Client: The target is a Sushi domain-containing protein from Actinomycetota: MVNRQVKEPTAFTSPSGNVGCHLDASVARCDIRERSWAPPLRPASCEFAYGQGMTLRPGRPAEFVCSGDSALGVGAELGYGDSITAGTLRCESADTGITCRDTKTRHGFTLSRQAYHLF

The starting nanobody, numbered sequentially, is: QVQLQESGGGLVQAGGSLRLSCTYSGQYSAGPSGGWFRQAPGKERETVATIRALGYTTQYADAVKGRFTISRDNAKDTVYLEMNSLKPEDTAVYYCASGIVRGGRLEPRNWGQGTQVTVSS

A model of the two together, with the target as the first chain:
Amino acid sequence: MVNRQVKEPTAFTSPSGNVGCHLDASVARCDIRERSWAPPLRPASCEFAYGQGMTLRPGRPAEFVCSGDSALGVGAELGYGDSITAGTLRCESADTGITCRDTKTRHGFTLSRQAYHLF
Amino acid sequence: QVQLQESGGGLVQAGGSLRLSCTYSGQYSAGPSGGWFRQAPGKERETVATIRALGYTTQYADAVKGRFTISRDNAKDTVYLEMNSLKPEDTAVYYCASGIVRGGRLEPRNWGQGTQVTVSS
């Protein structure tokens, strides 16, 4: 089990490459390539892609992202059982998905092919 | 809709420096991909620099490489353009923009009002 602390923006992927993430002290953002679940309907206010990604900022609830950009396919693999932390934001890799959490507020998300959870 | 506010323009002597700021607000989560563009009198608006929302990839026009630096601060929802070694040919109205990335390029969808940069010889 490896727990990295980082101070610079860092990209990583799930072992299968199905989830790609970006982490720094201001944001945890993860996108997913293939999913079995239906995302929520895209809001009228969103002019871009919706349902492929999640974002978490310190002090705020996790949410689906409206984005014209992708976090997929960048960075080193974060192996199962490993974690990476930037400030209060921590992301963990498991065979059940990537989970990112704000350690102060406990807000976060879990993202996998089989399911998502915003908490 | 993303709303954009530029600041930092002005008059500067050749060889001088300026820092432009563009603050994003609105319905975008985690800040959109964005960039700086400029338009001199009688010319087409041209790309100066772009930066992807996730902070990994920047692009610069050949005319500004090595002199200008684009960056972003996601905590402040702000994109910066640091302009050094300014030349009279850099004189233009500078616009920030946000948009989507297709084929590795920013496609602008929203524009700021523009800020004048004037470089005297």
């Amino acid at each position: 089990m490896v727990n990295r602390q980082v101070k610079e923006p860092t990209a990583f992927t799930s072992p299968s490459g199905n989830v790609g993430c970006h982490l720094d002290a201001s944001v945890a953002r993860c996108d997913i390539r293939e999913r079995s679940w239906a995302p929520p309907l895209r809001p009228a206010s969103c002019e871009f892609a919706y349902g492929q990604g999640m974002t978490l900022r310190p002090g705020r609830p996790a949410e689906f992202v409206c984005s014209g950009d992708s976090a997929l396919g960048v960075g080193a693999e974060l192996g199962y059982g490993d974690s990476i932390t930037a400030g209060t934001l921590r992301c963990e890799s498991a065979d059940t998905g990537i989970t990112c959490r704000d350690t102060k507020t406990r807000h976060g998300f879990t993202l996998s092919r089989q399911a998502y959870h915003l908490f | 809709q993303v709303q954009l506010q530029e600041s930092g323009g002005g008059l500067v002597q050749a060889g001088g420096s300026l820092r432009l700021s563009c603050t994003y607000s609105g319905q975008y989560s985690a800040g959109p991909s964005g960039g700086w563009f400029r338009q001199a009198p009688g010319k087409e608006r041209e790309t100066v620099a772009t930066i992807r929302a996730l902070g990994y990839t920047t692009q610069y026009a050949d005319a500004v490489k090595g002199r200008f630096t684009i960056s972003r601060d996601n905590a402040k929802d702000t994109v910066y353009l640091e302009m050094n070694s300014l030349k009279p040919e850099d004189t233009a109205v500078y616009y920030c923009a946000s948009g989507i990335v297709r084929g590795g390029r920013l496609e602008p969808r929203n524009w700021g009002q523009g800020t004048q940069v004037t470089v005297s010889s």

Consultant: All structures and binding effects here are computed, not measured, and may be mistaken.

Client: What does S29N/R52D/I100V/V101W do to the starting design, our initial reference?

Consultant: S29 in CDR1 touches target E63, and R52 in CDR2 forms a salt bridge with target D69. In CDR3, I100 meets target F48 and G68, while V101 contacts target G68 and D69. The variant ranks lower, with no reliable placement. An aspartate facing target D69 may be repelled, though no mutation is isolated.

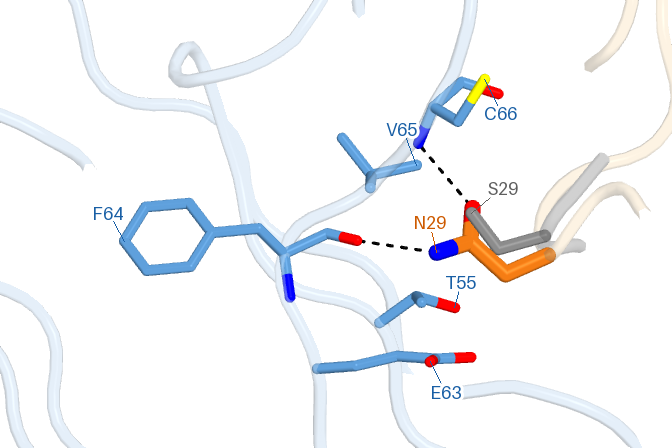
S29N beside target E63 and C66, with the old side chain gray, the new one orange and target residues blue. The close-ups each come from a single predicted structure, whose polar contacts are dashed; only those that persist from model to model count as bonds in the text.

Client: And G31L/I100V/E107L?

Consultant: Only I100 has steady contacts, with target F48 and G68. Predicted binding is stronger, making this the reference. Valine keeps both contacts, and neither leucine engages the target. Framework N74 gains a hydrogen bond to target S26, but R52's salt bridge and V101's backbone bond go, leaving the gain unexplained.

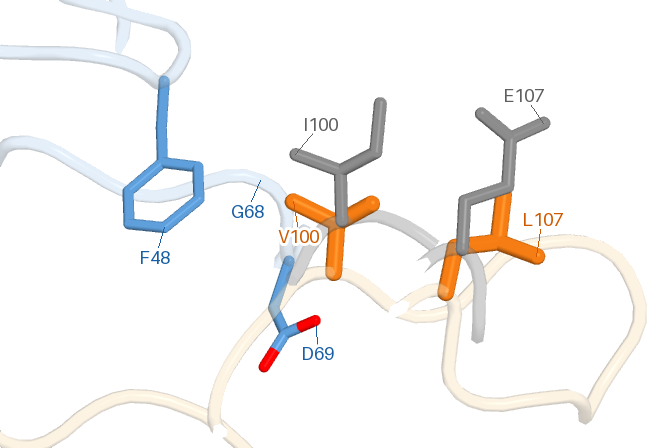
I100V and E107L, shown with target F48, G68 and D69.

Client: What about P32Y/S33D in CDR1?

Consultant: P32 rests against target F48, and S33 hydrogen-bonds to target D69. The predicted loss is large, and the binding mode becomes uncertain. Placing an acid beside target D69 is a plausible cause, though tyrosine could also crowd the loop.

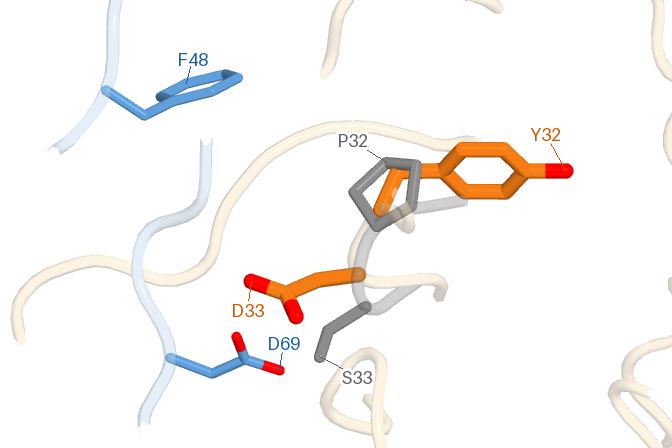
P32Y and S33D near target F48 and D69.

Client: How does A30W/S33Q/G55K/G99Y fare?

Consultant: S33 bonds to target D69. The others make only glancing contacts: A30 with target T55 and V65, G55 with target P9 and H22, and G99 with target F48. Computed binding goes down, and the nanobody shifts. W30 reaches target V27 and R29, and K55 reaches target A11 and V74, but Q33 touches target D69 without bonding and Y99 finds no steady partner. The added bulk may displace the loops, since Y56 loses packing against target D24.

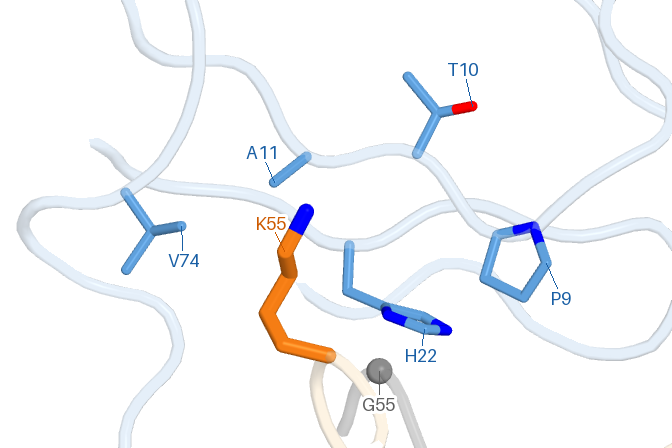
G55K among target P9, A11, H22 and V74.

Client: What happens with L54Q alone?

Consultant: L54 in CDR2 nestles among target H22, R29, D69, S70 and A71. This variant ranks far lower and cannot be placed with confidence. Those neighbors are mostly polar, but their rings and carbon chains offer surface for leucine to cover. Glutamine's long, polar side chain probably fits poorly there.

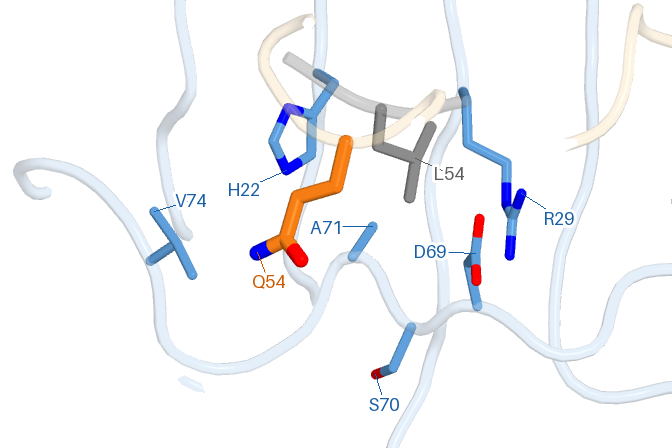
L54Q, overlaid on the reference pose, with target H22, R29, D69, S70 and A71.

Client: And G55L/Y56F, just along that loop?

Consultant: G55 grazes target P9 and H22. Y56 lies against target P9 and D24 and hydrogen-bonds to target D24 and S26. Predicted binding is essentially unchanged, so the reference stays. L55 covers target P9, T10, A11, H22 and V74 and adds a backbone hydrogen bond to target H22. F56, lacking the hydroxyl, keeps only target P9. The new packing may offset the lost bonds.

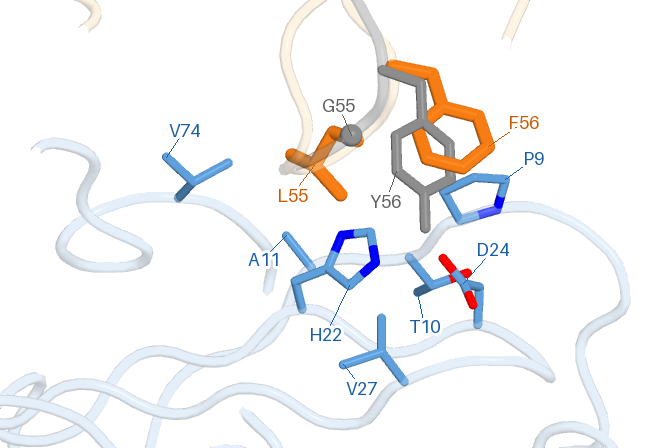
G55L and Y56F with target P9, A11, H22 and D24.

Client: What of S29R/A30L/L54T/N110L?

Consultant: S29 touches target E63 and bonds to the backbone of target C66, while A30 skims target T55 and V65. L54 fills its site around target R29 and A71, and N110 in CDR3 bonds to target E47. The variant ranks about level and is not kept. The new residues at 29 and 30 make only faint contacts, and L110 touches target E47 without bonding. T54 retains much of leucine's packing and hydrogen-bonds to target D69 and the S70 backbone. A compact polar residue may therefore work where glutamine does not.

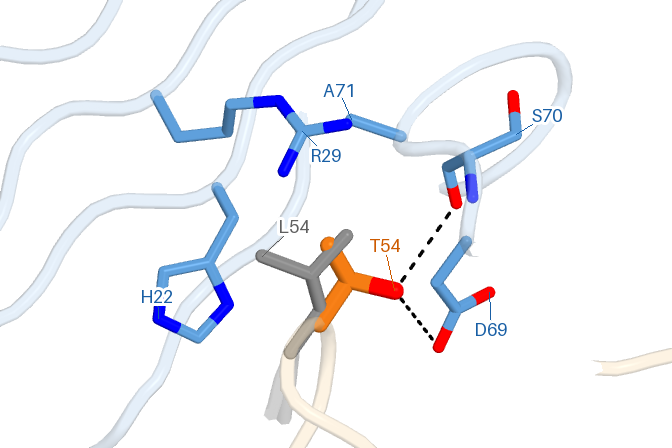
L54T amid target H22, R29, D69, S70 and A71.

Client: How about S33H by itself?

Consultant: Serine here hydrogen-bonds to target D69. The mutation brings a predicted loss. Histidine keeps the bond, but L54 loses contact with target S70, Y56 its packing against target D24, and N74 its bond to target S26. The larger ring probably nudges neighboring contacts apart.

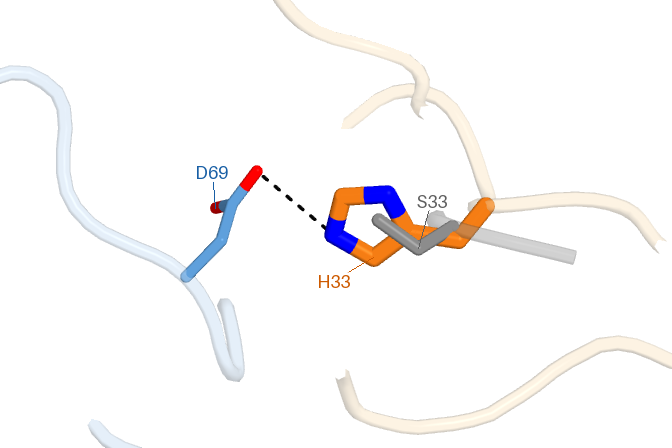
S33H next to target D69.

Client: What does A30V/G55L/V101I/R105V give?

Consultant: A30 lightly touches target T55 and V65, G55 target P9 and H22, and V101 target G68 and D69. R105 has no steady partner. Computed binding goes up, and all four carry forward. V30 settles against target T55 and V65, while I101 and V105 contribute little or no contact. L55 again covers target P9, T10, A11 and H22 with its backbone bond, and Y56 now also bonds to target H22. Leucine beside an intact tyrosine may be what helps, though the mutations are not separated.

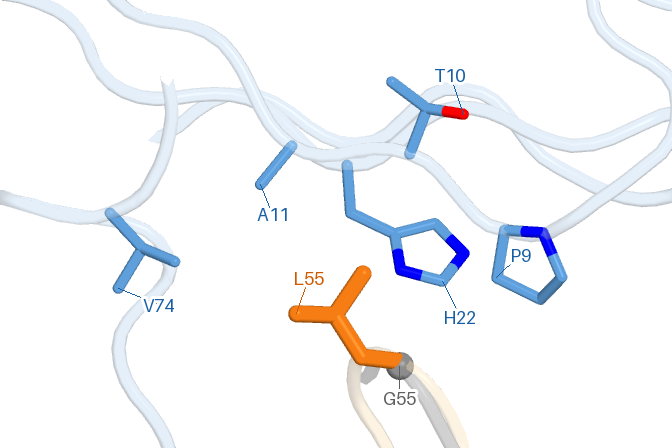
G55L against target P9, T10, A11 and H22.

Client: And Y28R/L55I/Y56R/V100H?

Consultant: Y28 in CDR1 has no steady contact. L55 and Y56 together cover target P9 to A11, H22 and D24, and V100 meets target F48 and G68. Predicted binding is much weaker, with no dependable arrangement of the complex. Disturbing two contact patches at once may be too much, but no single mutation can be blamed.

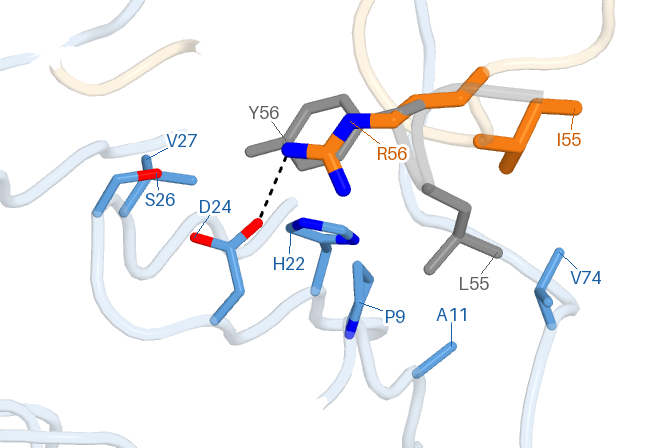
L55I and Y56R near target P9, A11, H22 and D24.

Client: What if the only mutation is R52N?

Consultant: In this reference R52 merely brushes target D69. The variant ranks far lower. Asparagine brushes it too, while L55 loses its backbone bond to target H22 and Q27 its contact with target S45. Arginine may matter through its positive charge near target D69, or by supporting CDR2, even without a steady salt bridge.

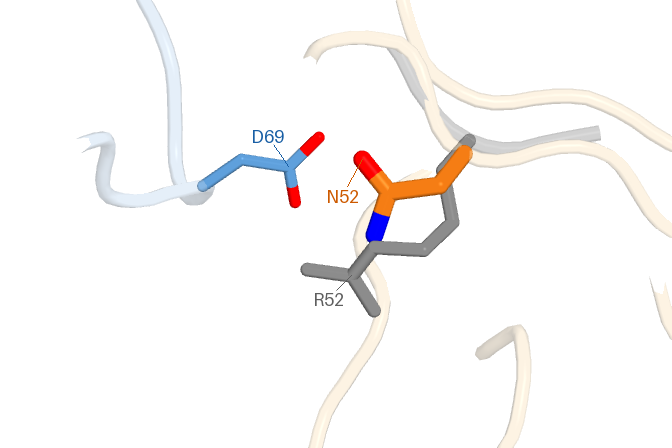
R52N beside target D69.

Client: And P32M?

Consultant: P32 leans on target F48. Computed binding hardly moves, and proline stays. Methionine keeps that contact. V30 trades target T55 for R57, and S29 lets go of target E63 and C66. Proline's rigid ring seems dispensable when another nonpolar side chain takes its place.

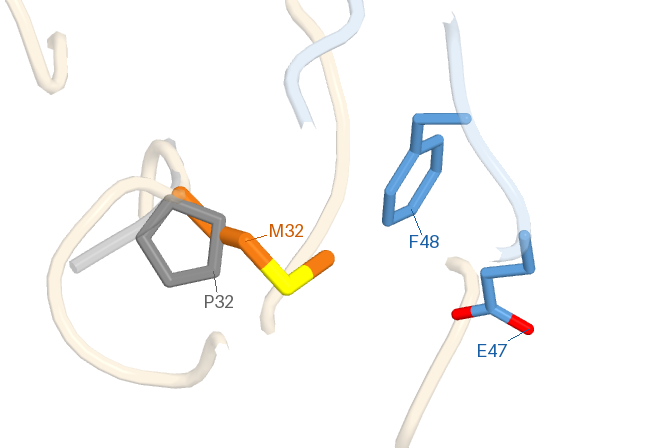
P32M with target E47 and F48.

Client: What does Y28I do?

Consultant: Y28 has no lasting contact with the target. The result is a predicted gain, so isoleucine joins the reference. It only grazes target R57, while A53 gains contact with target D69 and Q27 leaves target S45. These contacts explain little; the branched side chain may favor a better CDR1 shape.

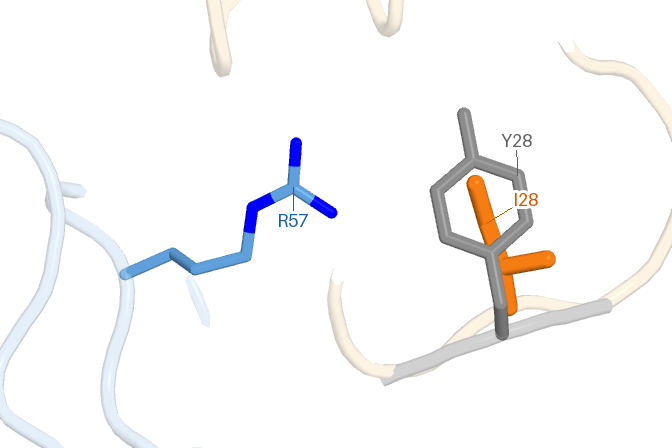
Y28I near target R57.

Client: How does V30F/I101W compare?

Consultant: V30 sits against target V65, and I101 just reaches target D69. The pair ranks higher and becomes the reference. F30 spreads across target V27, R29 and V65. W101 lies against target D69 and makes a backbone-to-backbone hydrogen bond with target G68. R52 regains its salt bridge and bonds to the backbone of target S70, although S33 loses its bond to target D69. A closer fit around this target loop may explain the gain.

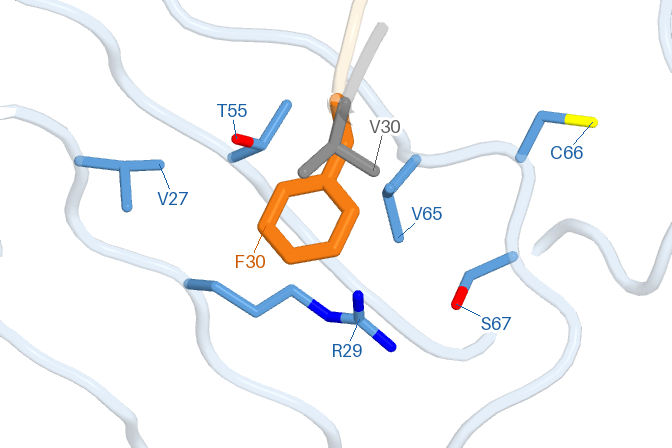
V30F among target V27, R29, T55 and V65.

Client: What happens with F30A?

Consultant: The ring covers target V27, R29 and V65. Predicted binding stays about the same, and F30 remains. Alanine only skims target T55, R57 and V65, while S29 recovers its bond to target C66. The ring thus seems optional, which points to W101 as the likelier source of the preceding gain.

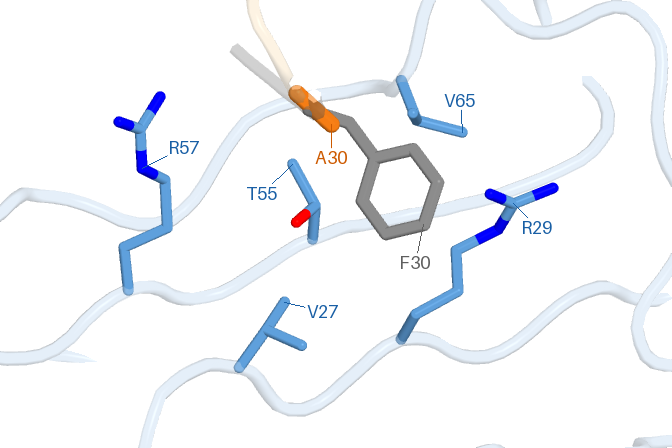
F30A with target V27, R29, T55, R57 and V65.

Client: And L55N/V100A?

Consultant: L55 covers target P9, T10 and A11 and makes a backbone bond to target H22. V100 touches target F48 and G68. Computed binding goes down. N55 retains only a faint touch on target H22, and A100 no longer reaches target F48. Lost hydrophobic packing at either site, or both, is the likely reason.

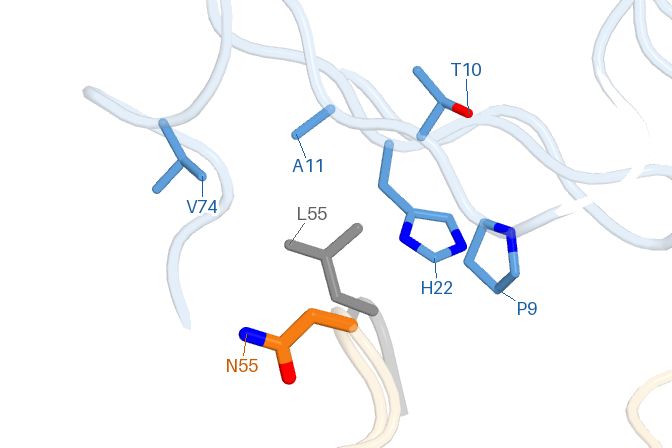
L55N beside target P9, T10, A11 and H22.

Client: What about F30Y/L55Y/R109Y?

Consultant: F30 meets target V27, R29 and V65, L55 spans target P9 to A11, and R109 in CDR3 lies against target F48. The variant ranks lower. Y30 touches target V27 and T55, and Y109 keeps target F48. Y55 holds target A11 and H22 but gives up target P9 and T10. W101 loses its hold on target G68 and D69, suggesting that the tyrosines together disturb the fit.

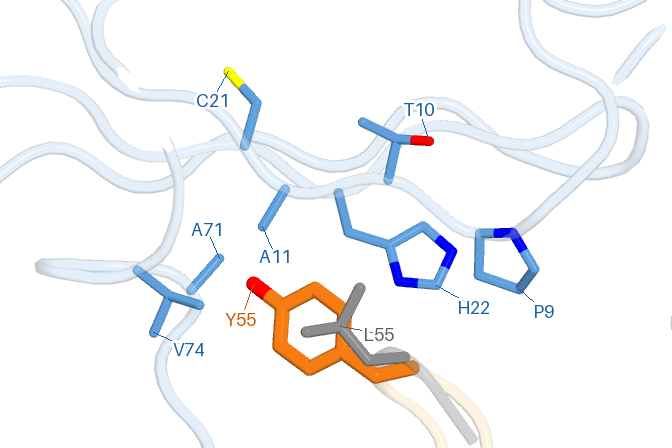
L55Y among target P9, T10, A11 and H22.

Client: Which design is best overall?

Consultant: The one reached with V30F/I101W. It ranks far higher than the start and has a confidently predicted interface. Relative to the start, it carries Y28I/A30F/G31L/G55L/I100V/V101W/R105V/E107L: QVQLQESGGGLVQAGGSLRLSCTYSGQISFLPSGGWFRQAPGKERETVATIRALLYTTQYADAVKGRFTISRDNAKDTVYLEMNSLKPEDTAVYYCASGVWRGGVLLPRNWGQGTQVTVSS

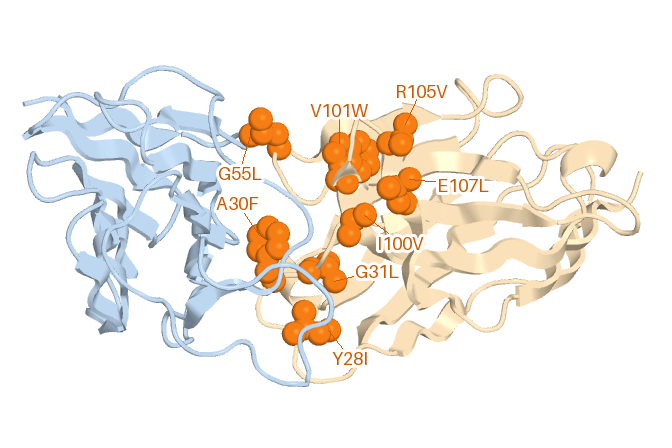
The final complex, with the target pale blue, the nanobody pale orange and side chains that differ from the start as orange spheres.

Client: So what does this target want from a binder?

Consultant: The predictions favor an interface centered on CDR2. They prefer arginine at 52, facing target D69, and leucine at 54, between target H22, R29 and A71, with threonine a possible alternative. Leucine at 55 suits the patch at target P9 to A11, alongside a tyrosine at 56 that hydrogen-bonds around target H22, D24 and S26.

In CDR3, they favor a branched hydrophobic residue at 100 against target F48 and probably tryptophan at 101 by target G68 and D69. Framework N74 and D77 also engage target S26 and R57, though neither is varied. In CDR1, isoleucine is preferred to tyrosine at 28, and a small serine suits 33. Position 30 tolerates alanine or phenylalanine, and 32 proline or methionine.

The predictions argue most clearly against R52N, L54Q and extra bulk at 33. Acids near target D69 and replacements for L55 also look unfavorable, though that evidence comes only from combined mutations.